Mutations in a minibinder against an arthropod PDEase domain-containing protein

Target, a PDEase domain-containing protein from Arthropoda: MRDIILATDLAHHLRIVSELREIAASGYDSTNPRHHQLLICLLMTAADLSDQTKDWHSSKHVAELIYKEFFTQGDLEKAMGNMPLEMMDREKAFIPELQLQFLDDVAIPVYEIVAKMFPEAVEPYNNVKANFRHWSRLKDVYKRRKPASTSSLEVFEDDTLEDELEIEQQA

Starting binder: SSSLASAYFRNEMFFLLIAGANLSEEQLERAYELNKQVADALDRYANEEIDEGEKLRIMAKINKEMKEIAEEAKASQ

Computed backbone of the complex, before any changes:
Amino acid sequence: MRDIILATDLAHHLRIVSELREIAASGYDSTNPRHHQLLICLLMTAADLSDQTKDWHSSKHVAELIYKEFFTQGDLEKAMGNMPLEMMDREKAFIPELQLQFLDDVAIPVYEIVAKMFPEAVEPYNNVKANFRHWSRLKDVYKRRKPASTSSLEVFEDDTLEDELEIEQQA
Amino acid sequence: SSSLASAYFRNEMFFLLIAGANLSEEQLERAYELNKQVADALDRYANEEIDEGEKLRIMAKINKEMKEIAEEAKASQ
């Protein structure tokens, strides 16, 4: 049990992702202790990222809360004379692109592997891909309008962006 | 809460992604230990052992070290 706590480390997940893909392709071997250990790591990572598998409205709201927390942290670091991470810098962060990078590089591969190993669990994977498409559309709408916003949180508050998303979905 | 813990878990991931995800085993272990310090700071804040200002200052030190790891990884590319 205590040894499993280490499996929630995302840095560890990056090291083992190719091995997880091989297990998904060739099949899980219940007699292989390594396969069992890697499966536990995968499932704990999937649980940690499960907010990405919710409906668009819920996933978007959670993202808003996360970036508000990040920007509060970045503001303090700037006040200390430090340069914050880009995702914590309210003047530099482009939230739709940051979300697309995270989904494409981390969340989608996780749920794809889970769905390959457990076909009955395909819905979370489909939901993450749907949210990816929503973020992609939001990115395009935001860039087309080129807002000179002093806060990248505008993507969460601008009703006209939501109206444009609704129009595109109807087409 | 789990949303706050999830946010700091993603902080490490975004940081590693920006670094190009080509960290050595040693750099990954350093990032892992920093993530443990995040969890400890969040637990101490939730238990009212530290206030928000102290939590933010602890996180600033952690984020600075995470940036150093990223710069090392970029230099080795």
């Amino acid at each position: 049990m205590r040894d499993i706590i280490l499996a929630t480390d995302l840095a560890h997940h990056l090291r083992i992702v190719s091995e997880l893909r091989e297990i998904a392709a060739s099949g899980y071997d219940s007699t292989n202790p390594r396969h069992h250990q890697l499966l536990i790591c995968l499932l704990m990572t999937a649980a940690d990222l499960s907010d990405q598998t919710k409906d668009w409205h819920s996933s978007k709201h959670v993202a808003e809360l996360i970036y508000k927390e990040f920007f509060t942290q970045g503001d303090l670091e700037k006040a200390m004379g430090n340069m914050p991470l880009e995702m914590m810098d309210r003047e530099k962060a482009f939230i739709p692109e940051l979300q697309l990078q995270f989904l494409d590089d981390v969340a989608i591969p996780v749920y794809e592997i889970v769905a390959k190993m457990f076909p009955e669990a395909v819905e979370p994977y489909n939901n993450v891909k749907a949210n990816f498409r929503h973020w992609s559309r939001l990115k395009d709408v935001y860039k087309r309008r080129k807002p000179a916003s002093t806060s990248s949180l505008e993507v969460f508050e601008d009703d006209t962006l939501e109206d444009e998303l609704e129009i595109e979905q109807q087409a | 809460s789990s949303s706050l813990a999830s946010a700091y878990f993603r902080n490490e991931m975004f940081f590693l992604l920006i670094a190009g995800a080509n960290l050595s085993e040693e750099q990954l272990e350093r990032a892992y230990e920093l993530n443990k310090q995040v969890a400890d700071a969040l637990d101490r804040y939730a238990n009212e052992e530290i206030d928000e200002g102290e939590k933010l200052r602890i996180m600033a030190k952690i984020n600075k070290e995470m940036k150093e790891i990223a710069e090392e990884a970029k230099a080795s590319q």

None of these binders has been made or assayed, so all structures and binding effects are predictions.

Step 1. With N11Y, M13F and K36R, the modelled interaction gets stronger, and this design becomes the running best. In a shifted pose, helix 1 residue Y11 keeps target M87 and M88 while exchanging F70 for L85. Binder F13 adds target Q101 and D105 to the methionine's L10, F102 and V106. The rings may cover these largely nonpolar patches more fully. Position 36 has no lasting contact before or after.

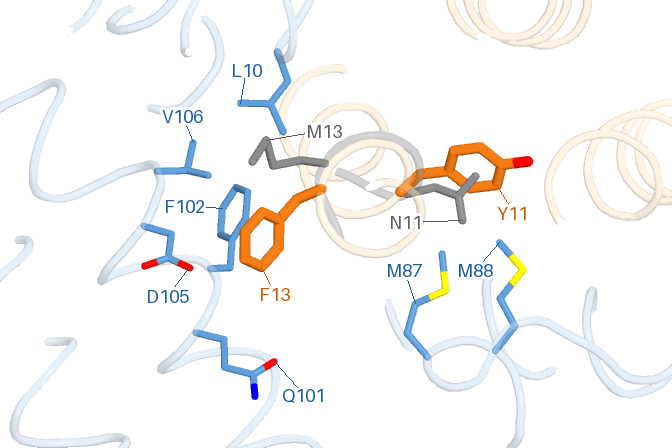
M13F and N11Y near target L10, M87, M88 and F102, with old side chains gray, new ones orange and target residues blue. The close-ups each come from a single predicted structure, whose polar contacts are dashed; only those that persist from model to model count as bonds in the text.

Step 2. S3Q, I18Q and D43R strengthen the modelled interaction and are carried forward. In helix 1, the longer Q3 rests against target V62 and I66, which serine only grazed. Binder Q18 retains target L85 and adds a hydrogen bond to the E86 backbone, something an isoleucine side chain cannot do. Either could contribute, while position 43 stays clear of the target.

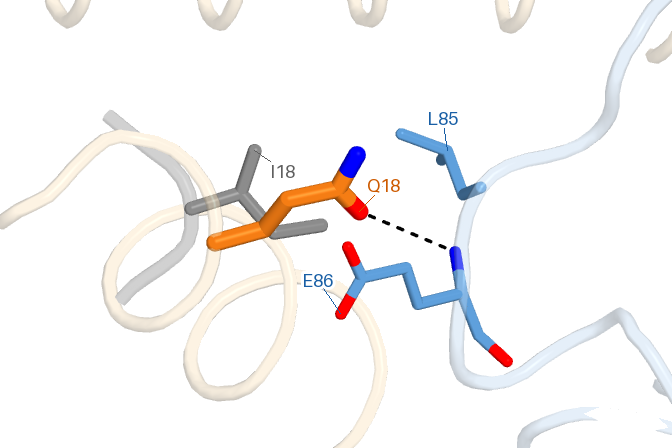
I18Q beside target L85 and E86.

Step 3. F14A, L17G and L56E leave the modelled interaction much weaker and are discarded. Removing the F14 ring loses target Y67 and L98, leaving only M87. In helix 3, E56 keeps the backbone hydrogen bond to target Q73 but no longer nestles against that residue. Lost nonpolar surface is a plausible cause, and G17 may also loosen helix 1.

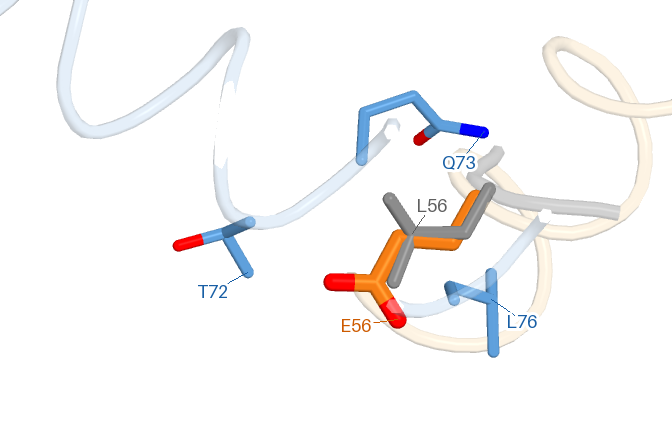
L56E with target T72, Q73 and L76.

Step 4. Y32M alone makes the modelled interaction far weaker, so tyrosine stays. From helix 2, it touched target A11 and hydrogen-bonded to R15. Methionine lacks the ring and hydroxyl, and lies against target Y28, L39 and F118 in a displaced pose. The tyrosine may help orient the binder.

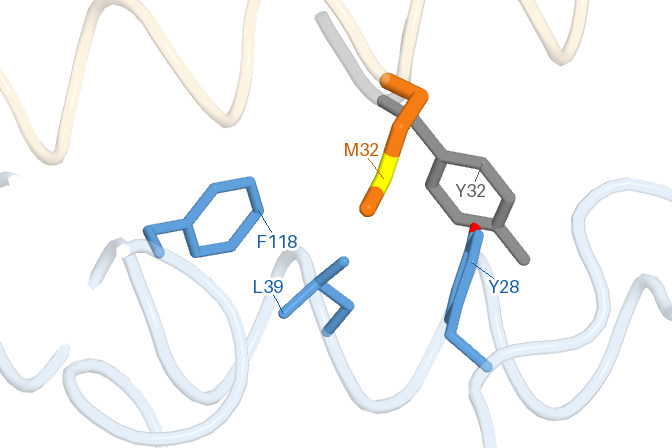
Y32M near target Y28, L39 and F118, with the old binder laid onto the new pose.

Step 5. Under R10I, L17M and L56G, the modelled interaction weakens sharply, and the running best stands. Binder R10 had a salt bridge with target D51, a hydrogen bond to Q99 and contacts with I66, F70 and F102. The binder now docks differently, with I10 against target D48, L49 and F102. Binder G56 loses target L76, and M17 finds no partner. Isoleucine's branching near the backbone may fit poorly, and glycine may destabilize helix 3.

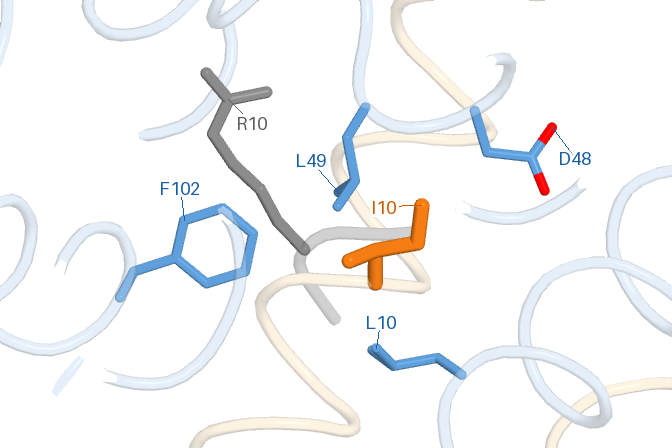
R10I near target D48, L49 and F102, with the old binder laid onto the new pose.

Step 6. A5Y, R10L, L17Q and K74H leave the modelled interaction about the same and are not kept. Binder L10 preserves the contacts with target I66, F70 and F102 without arginine's polar bonds, suggesting those bonds are dispensable. Binder Y5 adds target L6, which could offset a loss. Positions 17 and 74 remain marginal.

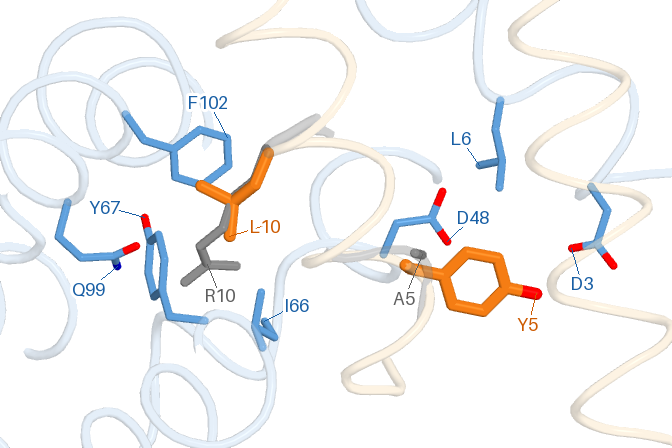
R10L and A5Y with target L6, D48, I66 and F102.

Step 7. Y8I, F13W and A60R weaken the modelled interaction greatly and are dropped. The binder adopts another pose, with W13 against target I40 and M44, away from the L10/F102 patch. Binder I8 makes no lasting contact, and R60 loses alanine's hold on target E77 and M80. The larger side chains at 13 or 60 may not fit the original site.

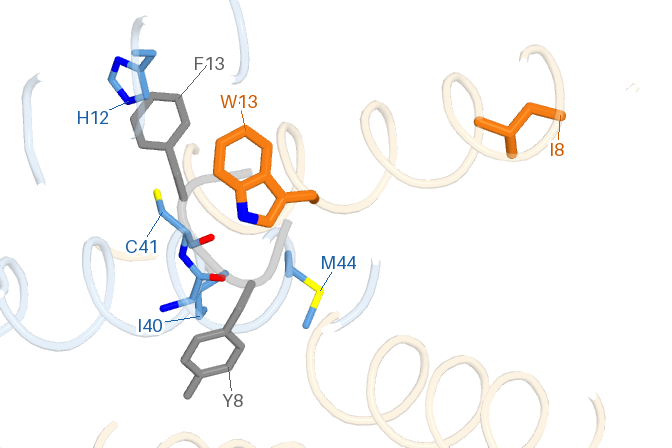
F13W and Y8I with target I40 and M44, the old binder laid onto the new pose.

Step 8. After E12G, L16F, R36H and M66A, the modelled interaction is weaker, and none is retained. Glycine removes the charge beside target D9, but also E12's hydrogen bond to the target L10 backbone. Binder A66 no longer reaches target L85, and binder Q18 loses its contacts. These losses apparently outweigh F16 meeting target A11 and H36 meeting target I5.

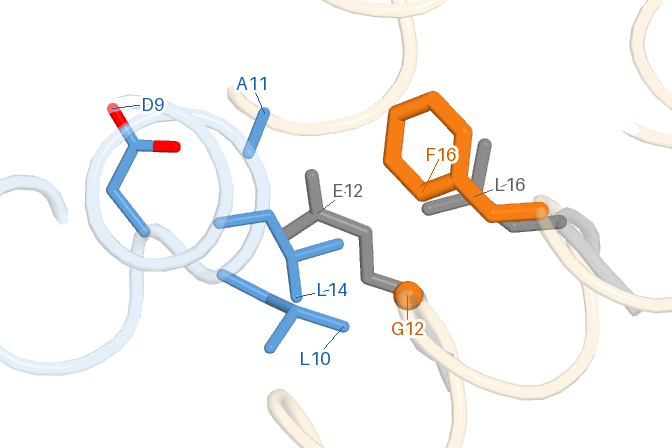
E12G and L16F near target D9, L10, A11 and L14.

Step 9. F9V, Y11N and F13M produce little change in the modelled interaction, and the running best is unaltered. Binder V9 gives up phenylalanine's broad footing around target L10, L49 and F102, N11 moves to target F70, and M13 disengages. The pose shifts, bringing binder Y8 onto target F70 and M88. That may compensate, though the contacts do not fully explain why three rings can go at so little cost.

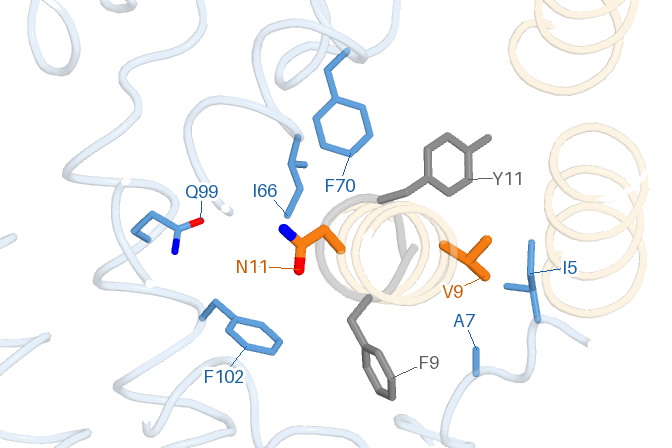
F9V and Y11N with target I5, A7 and F70, the old binder laid onto the new pose.

Step 10. The modelled interaction weakens with Q3F, F9R and F13L, which are set aside. Binder R9 trades a largely nonpolar site for a salt bridge with target D48 and a hydrogen bond to the T8 backbone. Binder L13 keeps only target L10 and V106, while F3 swaps target V62 for L65. The new polar bonds may not repay the lost coverage around target F102.

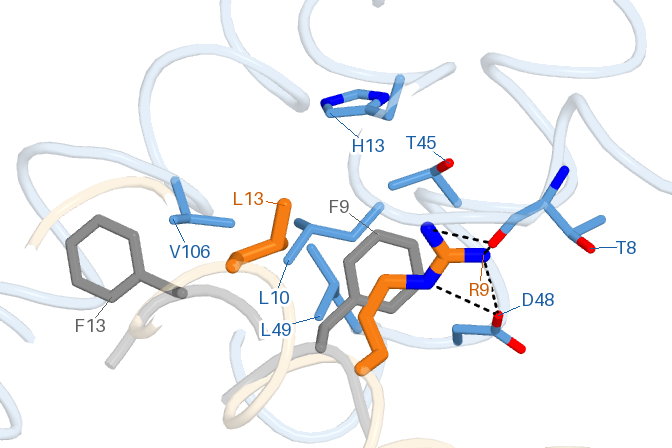
F9R and F13L with target T8, L10, D48 and V106.

Step 11. R10N, K55N, M66G and K67I give a far weaker modelled interaction and are rejected. In a different pose, the short, polar N10 only brushes target M44. Helix 3 loses the K55 salt bridge to target E69, and positions 66 and 67 leave the target's M83–L85 loop. So many losses cannot be traced to one mutation.

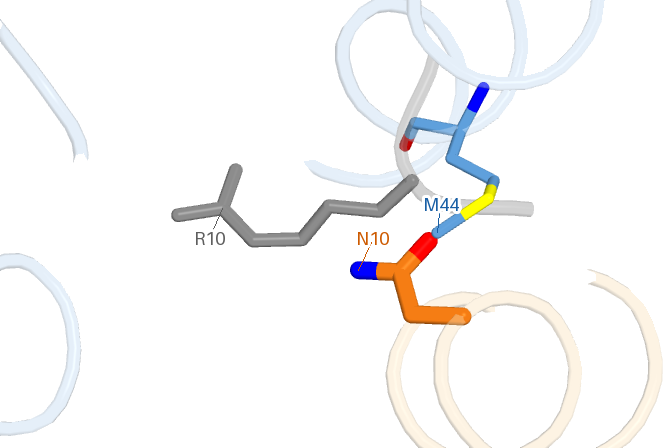
R10N near target M44, with the old binder laid onto the new pose.

Step 12. L16R on its own makes the modelled interaction stronger and joins the running best. Leucine made only glancing contact with target L10, whereas arginine lies against target L14, presumably helped by its longer reach. No salt bridge appears, and the gain comes despite binder Y32 losing target A11.

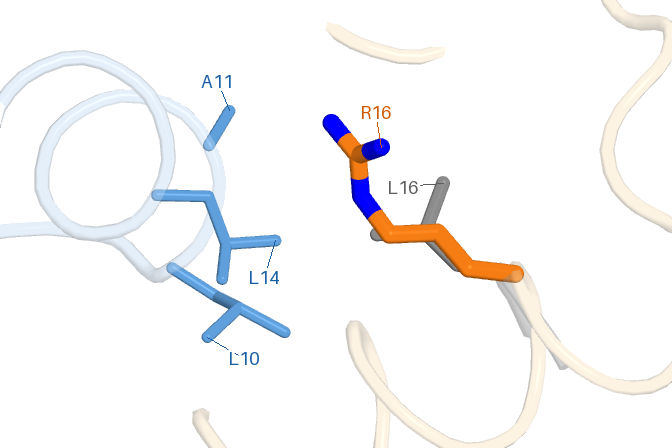
L16R with target L10, A11 and L14.

Step 13. With R10M, L17K, E52R and K67R, the modelled interaction grows stronger, and all four are kept. Binder M10 gives up arginine's polar bonds but holds target I66, F70 and F102, as leucine did. Binder K17 moves from target Q101 to a salt bridge with D105, and the previously unengaged position 52 forms one with target E69. Binder R67 stays on target M83 without lysine's hydrogen bond. The new charge pairs plausibly contribute, though neither is isolated.

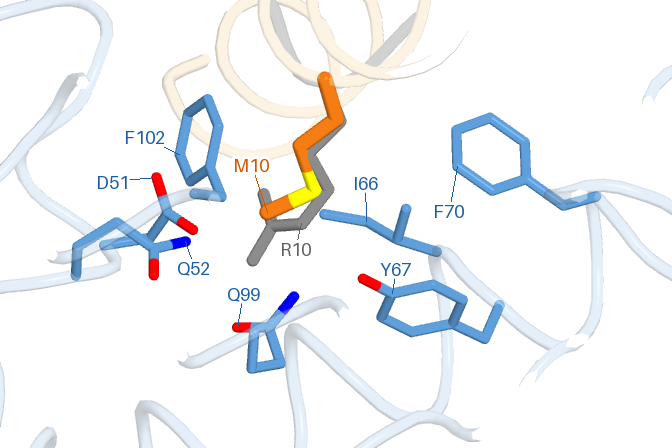
R10M with target D51, I66, F70 and F102.

Step 14. Y8N, N47E and K55L weaken the modelled interaction severely and are not adopted. The pose shifts and all three positions disengage: 8 from target L6 and D9, 47 from target D3, and 55 from target E69. Leucine cannot form lysine's salt bridge, and E47 may be repelled by target D3.

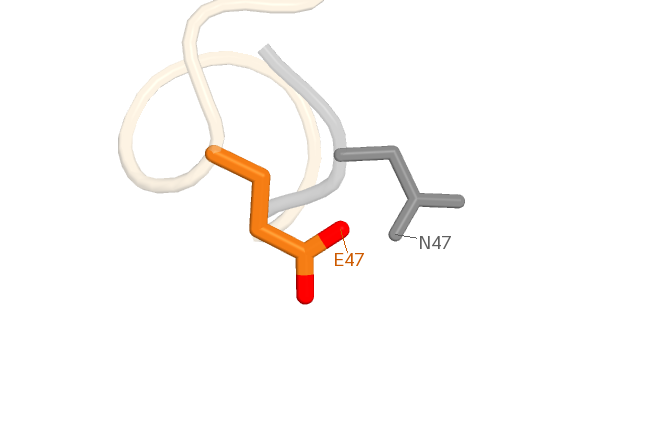
N47E, with the old binder laid onto the new pose and no target residue close enough to draw.

Step 15. The modelled interaction becomes much weaker with S6A, Q18Y, R43H and K64R, so the running best remains. The binder settles elsewhere, with no mutated residue in lasting contact. Alanine lacks the hydroxyl through which S6 bonded to target D51 and the D48 backbone, and Y18 loses the bond to the target E86 backbone. These bonds may help hold helix 1 in place.

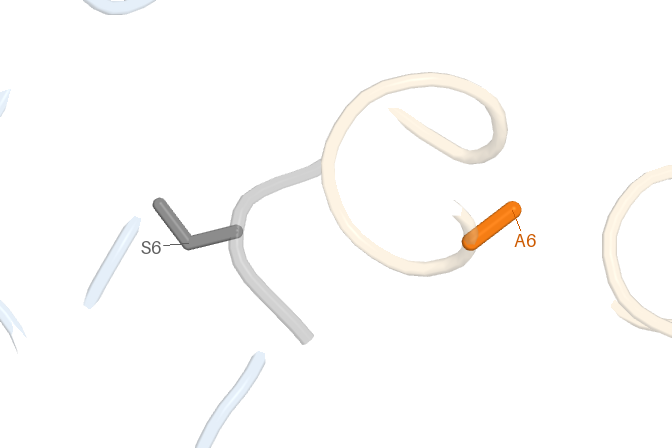
S6A, with the old binder laid onto the new pose and no target residue close enough to draw.

Step 16. Y8M, Q18F and M66R make the modelled interaction weaker and are left out. Binder M8 exchanges target L6 and D9 for I5. Binder F18 reaches target L85 but loses the E86 hydrogen bond, while R66 abandons that leucine. This is consistent with a preference for an amide at 18 and methionine at 66.

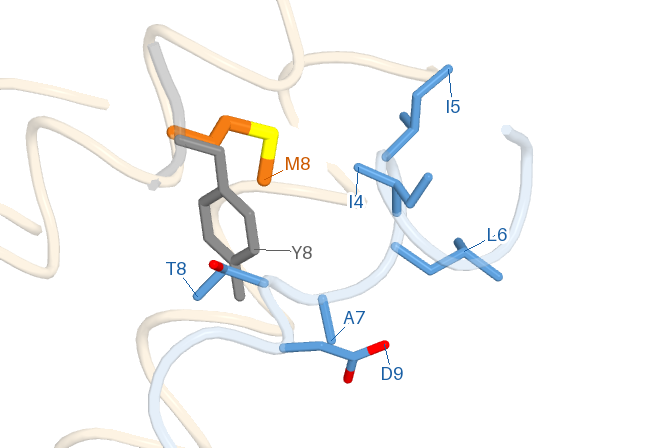
Y8M with target I5, L6 and D9.

The best design overall comes from step 13, and its modelled interaction is far stronger than the starting binder's: SSQLASAYFMYEFFFRKQAGANLSEEQLERAYELNRQVADALRRYANEEIDRGEKLRIMAKINKEMREIAEEAKASQ

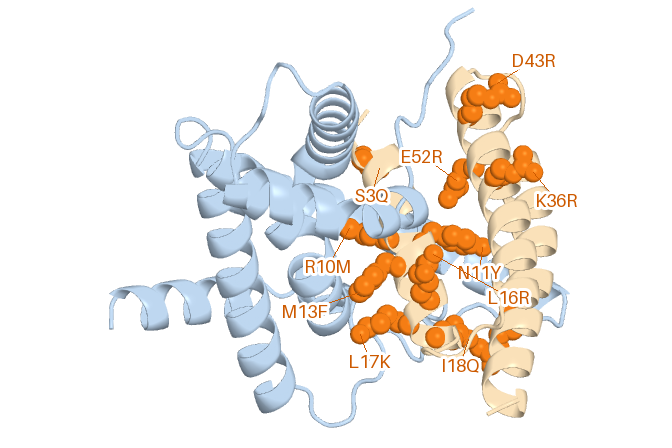
The final complex, with the target pale blue, the binder pale orange and side chains that differ from the start as orange spheres.

The predictions favor a nonpolar face on helix 1: F9 and F13 around target L10 and F102, Y11 and F14 around target M87, and methionine or leucine at 10 against target I66 and F70. Step 9 shows that a shifted pose can do without some of these rings. In helix 3, the models favor L56 at target Q73, a small A60 at target E77 and M80, and M66 at target L85.

Around these contacts, the predictions favor positive side chains facing target acids (K17 at D105, R52 and K55 at E69) and hydrogen bonders at binder positions 6, 12 and 18. They also favor binder Q3 near target I66, R16 near target L14, and tyrosines at 8 and 32. Only R16 and Y32 are supported by single mutations.

The combinations tried argue against isoleucine or asparagine at 10, tryptophan at 13, alanine at 14, aromatics at 18, an uncharged residue at 55, an acid facing target D3, and glycine within the helices.